Side-chain preferences of a nanobody designed against a Pseudomonas cold shock domain-containing protein

The starting design is a nanobody modelled with its three binding loops, CDR1 to CDR3, lying across the β-strands of a cold shock domain-containing protein from Pseudomonas. All structures and binding effects described here are computed, not measured.

Target sequence: MNDLLQGRVAWFDTDQAFGCILGANGVSFLLQGRHLLDPGTPPCRGQVYQFKPVYRKNAWWALQASPLLPLPDELTVGVPDDHPN

Starting design: DVQLVESGGGLVQAGGSLRLSCAASGFTVGTSPIYWGRQAPGKGREWVSDIAPGVDYTYYASSVKGRFTISRDNAKNTLYLQMNNLKPEDTALYYCVKYSVRGGDWFEVWGQGTQVTVSS

The predicted pose of the binder on its target:
Amino acid sequence: MNDLLQGRVAWFDTDQAFGCILGANGVSFLLQGRHLLDPGTPPCRGQVYQFKPVYRKNAWWALQASPLLPLPDELTVGVPDDHPN
Amino acid sequence: DVQLVESGGGLVQAGGSLRLSCAASGFTVGTSPIYWGRQAPGKGREWVSDIAPGVDYTYYASSVKGRFTISRDNAKNTLYLQMNNLKPEDTALYYCVKYSVRGGDWFEVWGQGTQVTVSS
């Protein structure tokens, strides 16, 4: 399962660095702070995230999670950092 | 159909305890993000507590931490809120909420709520 999924942050406890994403497919994914690509910007409820789904210990987890923002028309060249454009 | 039915509210003296229930149908409580919220008269909605799907992790608003305990019973498909050392400021309509998605749209499904009134 190397395909990326999208979902919305249901909640994130910044003190314990633990939260939950509801995937667009209706599946819930657990999220730990160490699984964020940018841990300095904690997730907020309602934000759309992209992540790698991993199943272990009877639960789904969101790994390599990063925010996915709508692209304004004048900023389409500012796509995510992990590709050249 | 997703349905949430809260019960267990009532009138209680300050310092007392109540246990609220949220009976769920149309989905499995243990695998969905679901939480307790409350709304005091004339106030906006306030988040109270979440429980993580699939694991034993709970998360509380600072105003209730140490007094309230969220839990679930997967066999009964029911979410619980144990409220101890109740205070008049806990007076509110308490409701459970399910995070949901359909056709790419994110939304919340709410129960009708159960009233908790704490008198001095």

Numbering is sequential along each chain and follows no antibody scheme. Binder Pro33 rests on a largely nonpolar patch formed by target Ala10, Cys20, Leu22 and Ser28. CDR2 gathers around target Trp11, while CDR3 reaches target Arg45. Each variant is made from, and compared with, the best design so far, called the parent sequence. Edited residues always belong to the binder.

1. Pro33→Tyr + Glu108→Ala replaces the proline on the nonpolar patch and a CDR3 glutamate salt-bridged to target Arg45. The expectation is that the pair weakens binding greatly. No reliable pose emerges. Crowding by tyrosine and loss of the charge pair are both plausible causes.

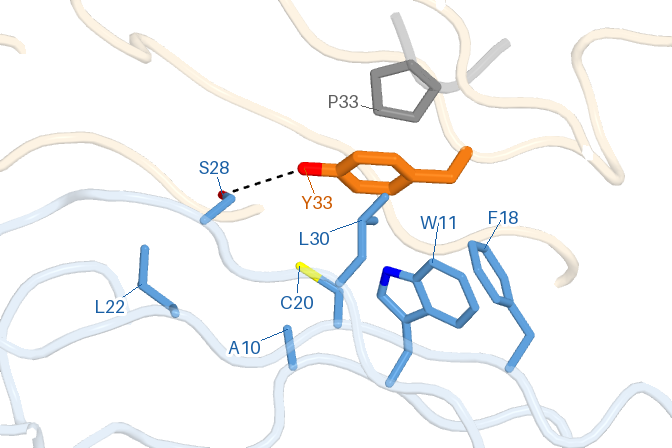
Pro33→Tyr near target Ala10, Cys20, Leu22 and Ser28, with the old side chain gray, the new one orange and target residues blue. The close-ups each come from a single predicted structure, whose polar contacts are dashed; the description keeps to bonds found in a majority of the models.

2. Thr31→His + Tyr99→Lys alters a CDR1 residue whose backbone hydrogen-bonds to target Ser28, and a CDR3 tyrosine that touches and hydrogen-bonds to target Ala10 and Arg45. Relative to the parent sequence, the predicted association is much weaker. The binder cannot be placed with confidence, perhaps because lysine brings positive charge beside the arginine.

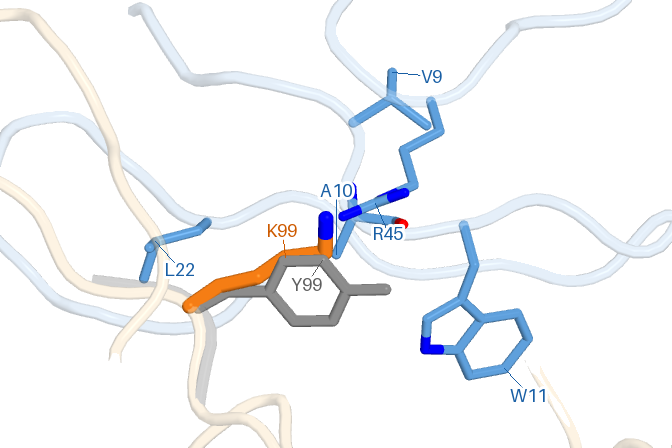
Tyr99→Lys, laid onto the parent's pose, near target Ala10 and Arg45.

3. Pro33→Gln + Tyr99→Asp changes the proline on the patch and the tyrosine against target Ala10 and Arg45. After these edits, the binder is predicted to hold the target more tightly, and the variant becomes the parent sequence. Gln33 keeps the patch contacts and hydrogen-bonds to target Ser28, which loses its bond to binder Thr31. Asp99 forms a salt bridge with target Arg45. Target Asp82 gains a backbone hydrogen bond with binder Trp47 but lies near the like charge of binder Glu108. The new charge pair may explain the gain, although neither edit is isolated.

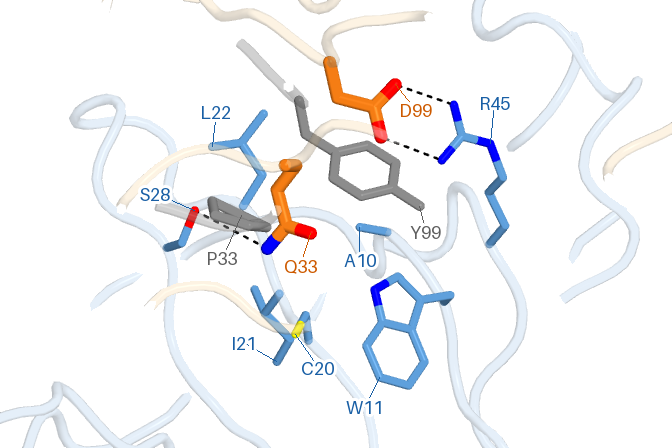
Pro33→Gln + Tyr99→Asp with target Ala10, Cys20, Leu22, Ser28 and Arg45.

4. Gln33→Ile exchanges the amide that covers the patch and bonds to target Ser28 for a branched hydrocarbon. The computed consequence for complex formation is a gain, and the edit is carried forward. Ile33 covers the same residues, binder Thr31 regains its backbone bond, and binder Glu108 no longer sits close to target Asp82. The patch appears to reward nonpolar packing above a side-chain hydrogen bond.

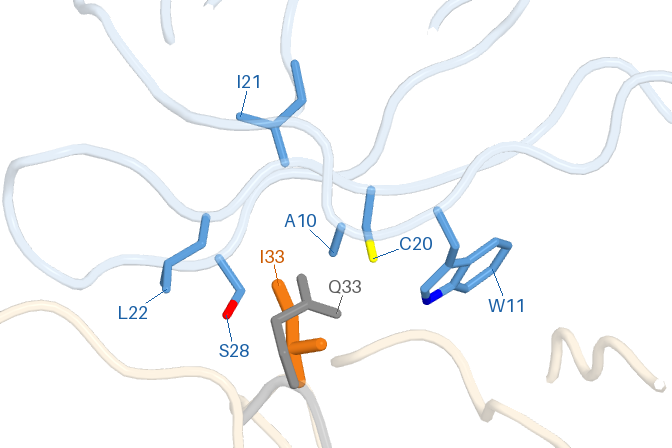
Gln33→Ile among target Ala10, Cys20, Leu22 and Ser28.

5. Thr31→His, now alone, changes the residue whose backbone bonds to target Ser28. Predicted affinity stays about the same, and the parent sequence is retained. The bond persists, presumably because it needs no particular side chain. This points to Lys99 as the likelier liability in variant 2.

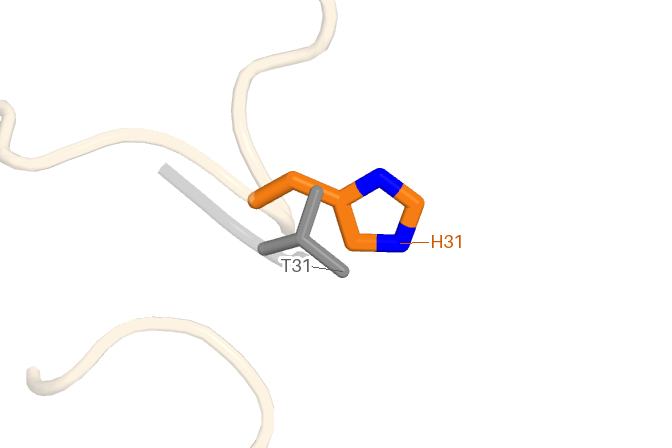
Thr31→His, with no target residue near enough to draw.

6. Asp50→Phe + Glu108→Asp replaces a CDR2 aspartate hydrogen-bonded to target Trp11 and His83, and shortens the acid paired with target Arg45. Modelled affinity turns out far lower. The pose shifts: Phe50 touches Trp11 without either hydrogen bond, Asp108 pairs with target Arg8 instead, and binder Trp47 loses target His83 and Pro84. The bulky ring may displace the binder, but this variant cannot separate the edits.

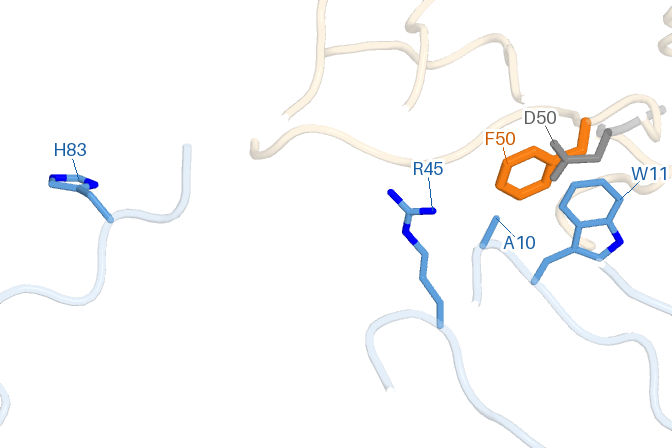
Asp50→Phe near target Trp11, Arg45 and His83.

7. Ile33→Tyr + Ser100→Phe puts aromatic rings on the patch and at a CDR3 position that only grazes target Leu22. The pair is expected to weaken binding severely. No dependable pose is found. Both variants containing Tyr33 behave this way, suggesting that the ring is too large, although each carries a second edit.

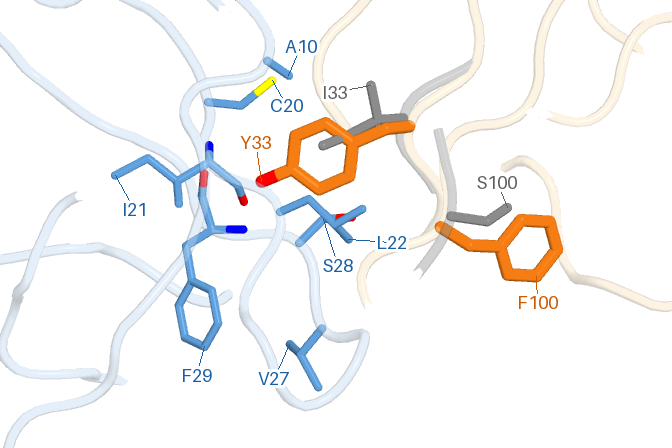
Ile33→Tyr + Ser100→Phe, laid onto the parent's pose, with target Ala10, Cys20, Leu22 and Ser28.

8. Tyr59→Arg replaces a CDR2 ring lying against target Trp11, Asp13 and Pro84. Relative to the parent sequence, it strengthens the modelled association, and it is adopted. Arg59 still lies against Trp11 and Asp13, and hydrogen-bonds to the backbone of target Asn85. Its reach, and its positive charge near Asp13, plausibly outweigh the hydrogen bonds lost from binder Tyr35 to target Arg45 and from binder Asp50 to Trp11.

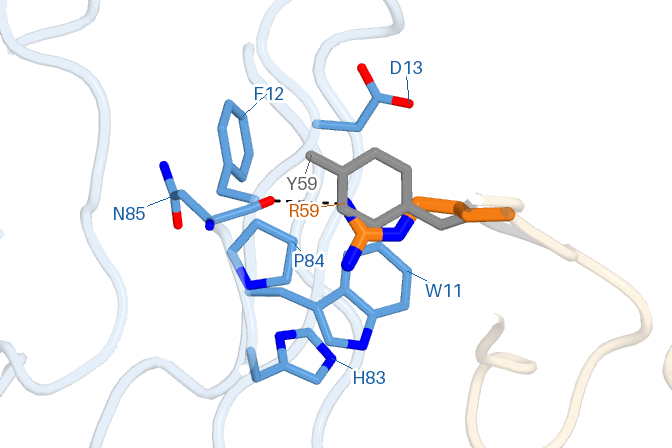
Tyr59→Arg with target Trp11, Asp13, Pro84 and Asn85.

9. Tyr35→Asn + Asp50→Asn alters a tyrosine resting on target His83 and the aspartate that bonds to that histidine and touches target Trp11. Afterwards the binder is predicted to hold on about as tightly as the parent sequence, which stands. Asn35 has no steady contact, Asn50 merely brushes Trp11, and the binder's framework Arg45 and Trp47 lose target Asp82 and His83, respectively. These contacts may therefore contribute little.

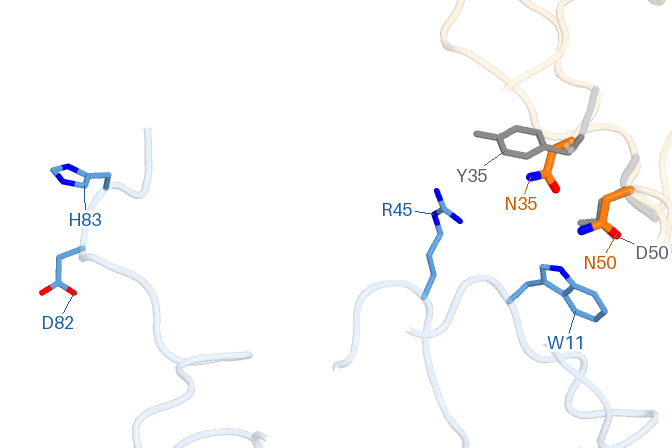
Tyr35→Asn + Asp50→Asn near target Trp11, Asp82 and His83.

10. Thr31→Leu places a nonpolar side chain where the backbone bonds to target Ser28. It makes essentially no difference to computed complex formation and is not kept. The bond survives, again consistent with a main-chain role.

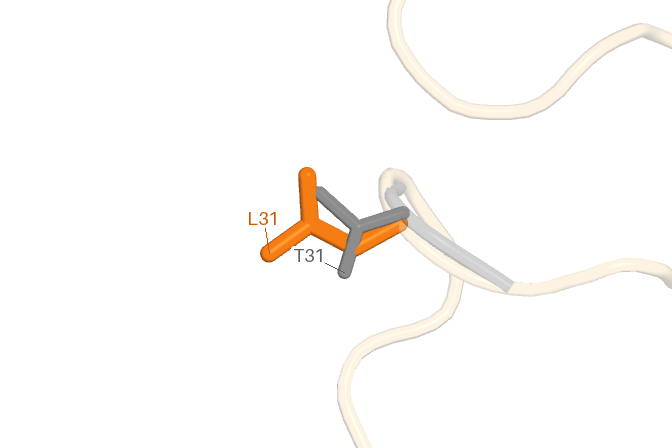
Thr31→Leu, with no target residue within drawing distance.

11. Glu108→Asp, on its own, shortens the acid paired with target Arg45. Predicted affinity stays level, and the parent sequence is unchanged. Asp108 maintains the salt bridge, so length seems unimportant here. By inference, Phe50 is the more probable cause of the loss in variant 6.

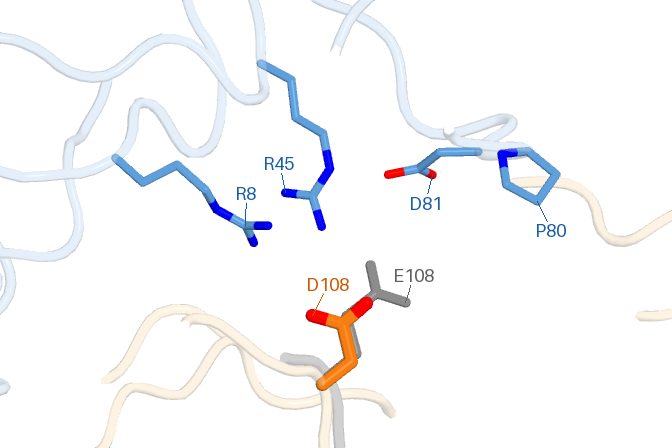
Glu108→Asp with target Arg8, Arg45, Pro80 and Asp81.

12. Ser32→Tyr + Ser100→Leu enlarges serines that lightly touch target Ser28 and Leu22, respectively. Computed affinity turns out much lower. Neither new side chain makes more than glancing contact, while binder Trp106 leaves target Gly7 and meets target Arg45 and Val79. The contacts do not explain so large a loss, though the loops may need small residues to keep their shape.

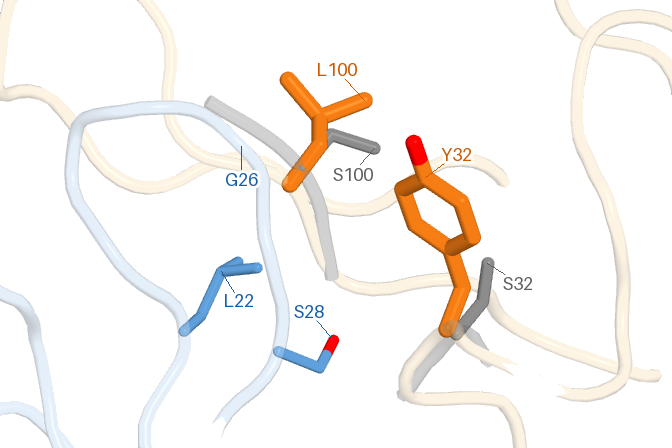
Ser32→Tyr + Ser100→Leu near target Leu22, Gly26 and Ser28.

13. Asp50→Ser trims the residue that touches target Trp11 and bonds to target His83. The expectation is that binding is about unchanged, and the edit is set aside. Ser50 keeps only the Trp11 contact, binder Tyr35 regains its bond to target Arg45, and binder Arg59 loses its bond to target Asn85. With asparagine also tolerated, modest size seems to matter more than charge at position 50.

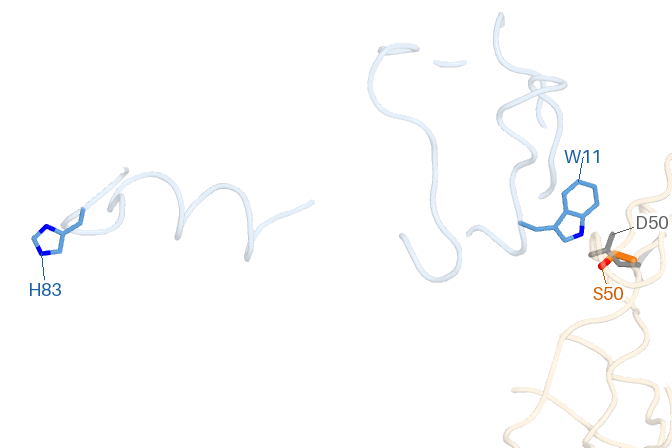
Asp50→Ser beside target Trp11 and His83.

14. Pro53→Arg replaces a CDR2 proline seated on target Cys20, Ser28 and Leu30. Relative to the parent sequence, the predicted association weakens sharply. The binder shifts, and Arg53 offers only a hydrogen bond to the Ser28 backbone. A long, charged side chain probably cannot reproduce the close nonpolar fit of the proline ring.

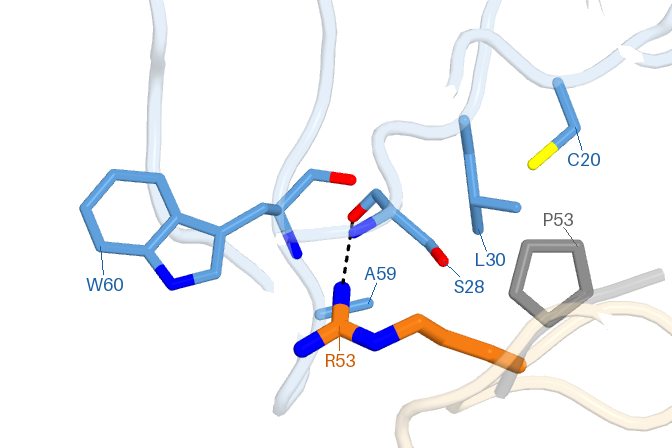
Pro53→Arg with target Cys20, Ser28 and Leu30.

15. Ile33→Asp puts an acid where isoleucine covers the nonpolar patch. After this edit, the binder is predicted to hold the target far more loosely, and its placement becomes uncertain. Aspartate is not bulky, so the likely penalty is the removal of water from a charge that has no partner on the patch.

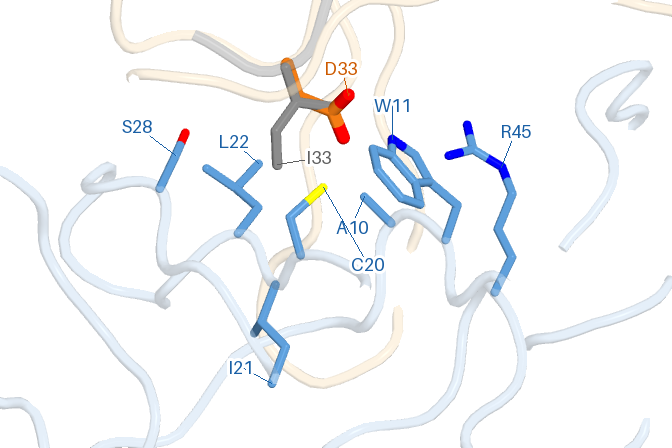
Ile33→Asp, laid onto the parent's pose, among target Ala10, Cys20, Leu22 and Ser28.

16. Tyr57→His + Asp99→Glu changes a CDR2 ring that contacts target Trp11, Gln16 and Phe18 and bonds to target Asp13, and lengthens an acid paired with target Arg45. Modelled complex formation shows no real difference, and neither edit is retained. His57 keeps the packing without the hydrogen bond, Glu99 keeps the salt bridge, and binder Ala52 gains contact with Phe18. A ring and an acid, respectively, appear sufficient.

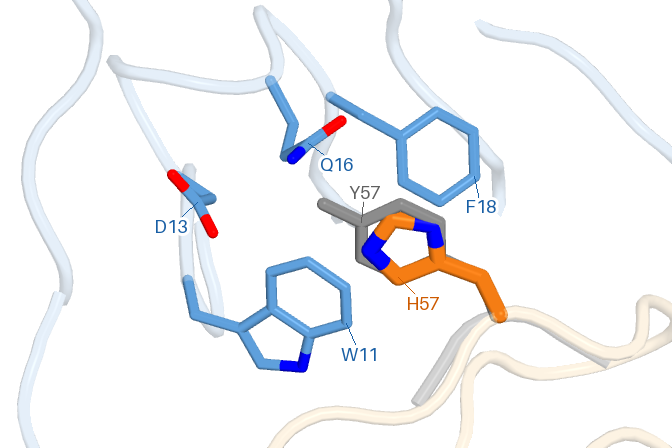
Tyr57→His with target Trp11, Asp13, Gln16 and Phe18.

17. Thr31→His revisits the backbone contact with target Ser28, this time in a parent sequence containing Arg59. Predicted affinity stays about the same, and threonine remains. The backbone bond is preserved, as with the earlier single edits here.

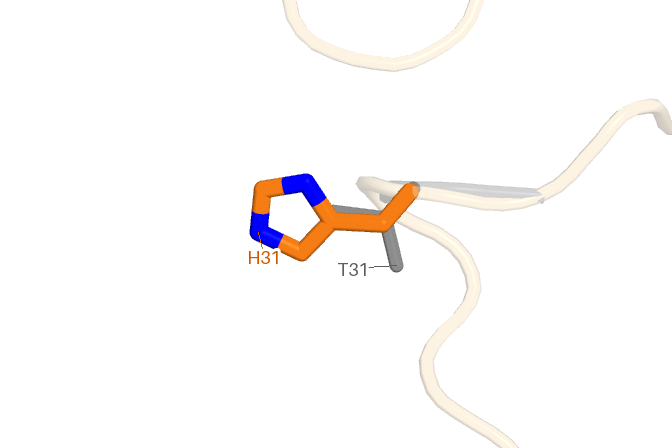
Thr31→His, with no target residue close enough to appear.

18. Ala52→Ile enlarges a small CDR2 residue that touches target Trp11. Predicted affinity turns out far lower. Ile52 additionally reaches target Phe18 and Gly19, but binder Pro53 and Val55 both lose target Leu30. The added bulk seems to prop the loop away from its seat.

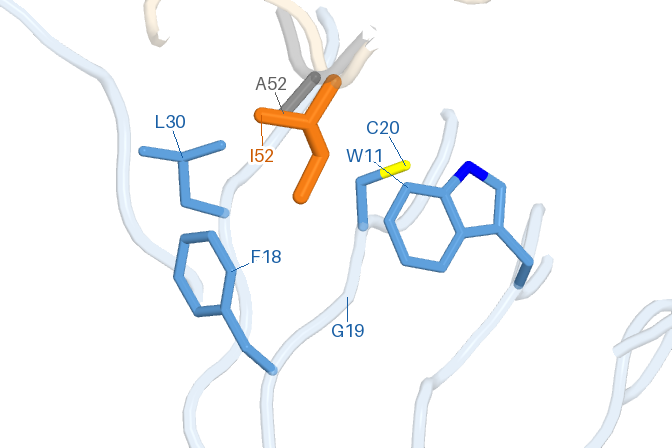
Ala52→Ile with target Trp11, Phe18, Gly19 and Leu30.

The best design overall is variant 8, which carries Pro33→Ile + Tyr59→Arg + Tyr99→Asp relative to the start. It is predicted to bind far better than the starting design, and its interface is modelled with confidence.

Final design: DVQLVESGGGLVQAGGSLRLSCAASGFTVGTSIIYWGRQAPGKGREWVSDIAPGVDYTRYASSVKGRFTISRDNAKNTLYLQMNNLKPEDTALYYCVKDSVRGGDWFEVWGQGTQVTVSS

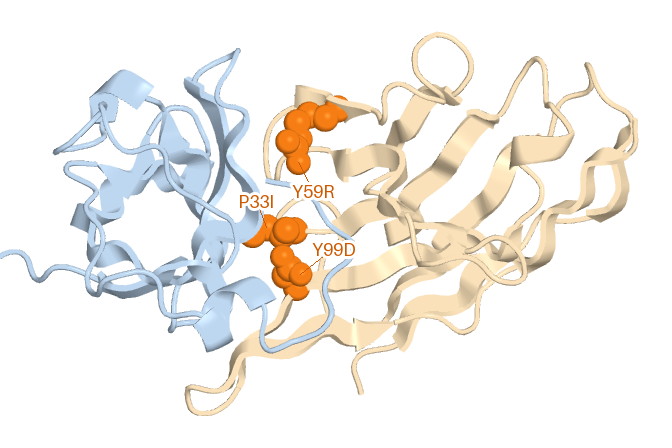
The whole final complex, with the target pale blue, the binder pale orange and the side chains that differ from the start as orange spheres.

Against this target, the predictions favor a medium-sized aliphatic residue at binder position 33 to cover target Ala10, Cys20 and Leu22. They favor acids of either length at binder positions 99 and 108, facing target Arg45. Around target Trp11, the preferred binder has arginine at 59, a ring at 57 and small residues at 50 and 52, with its Pro53 and Val55 seated on target Leu30. Binder position 31 contributes through its backbone and tolerates varied side chains. The predictions argue against an acid at 33, arginine at 53 and added bulk at 52. On the less direct evidence of paired edits, they also disfavor tyrosine at 33, phenylalanine at 50, lysine at 99 and enlarging the serines at 32 and 100 together.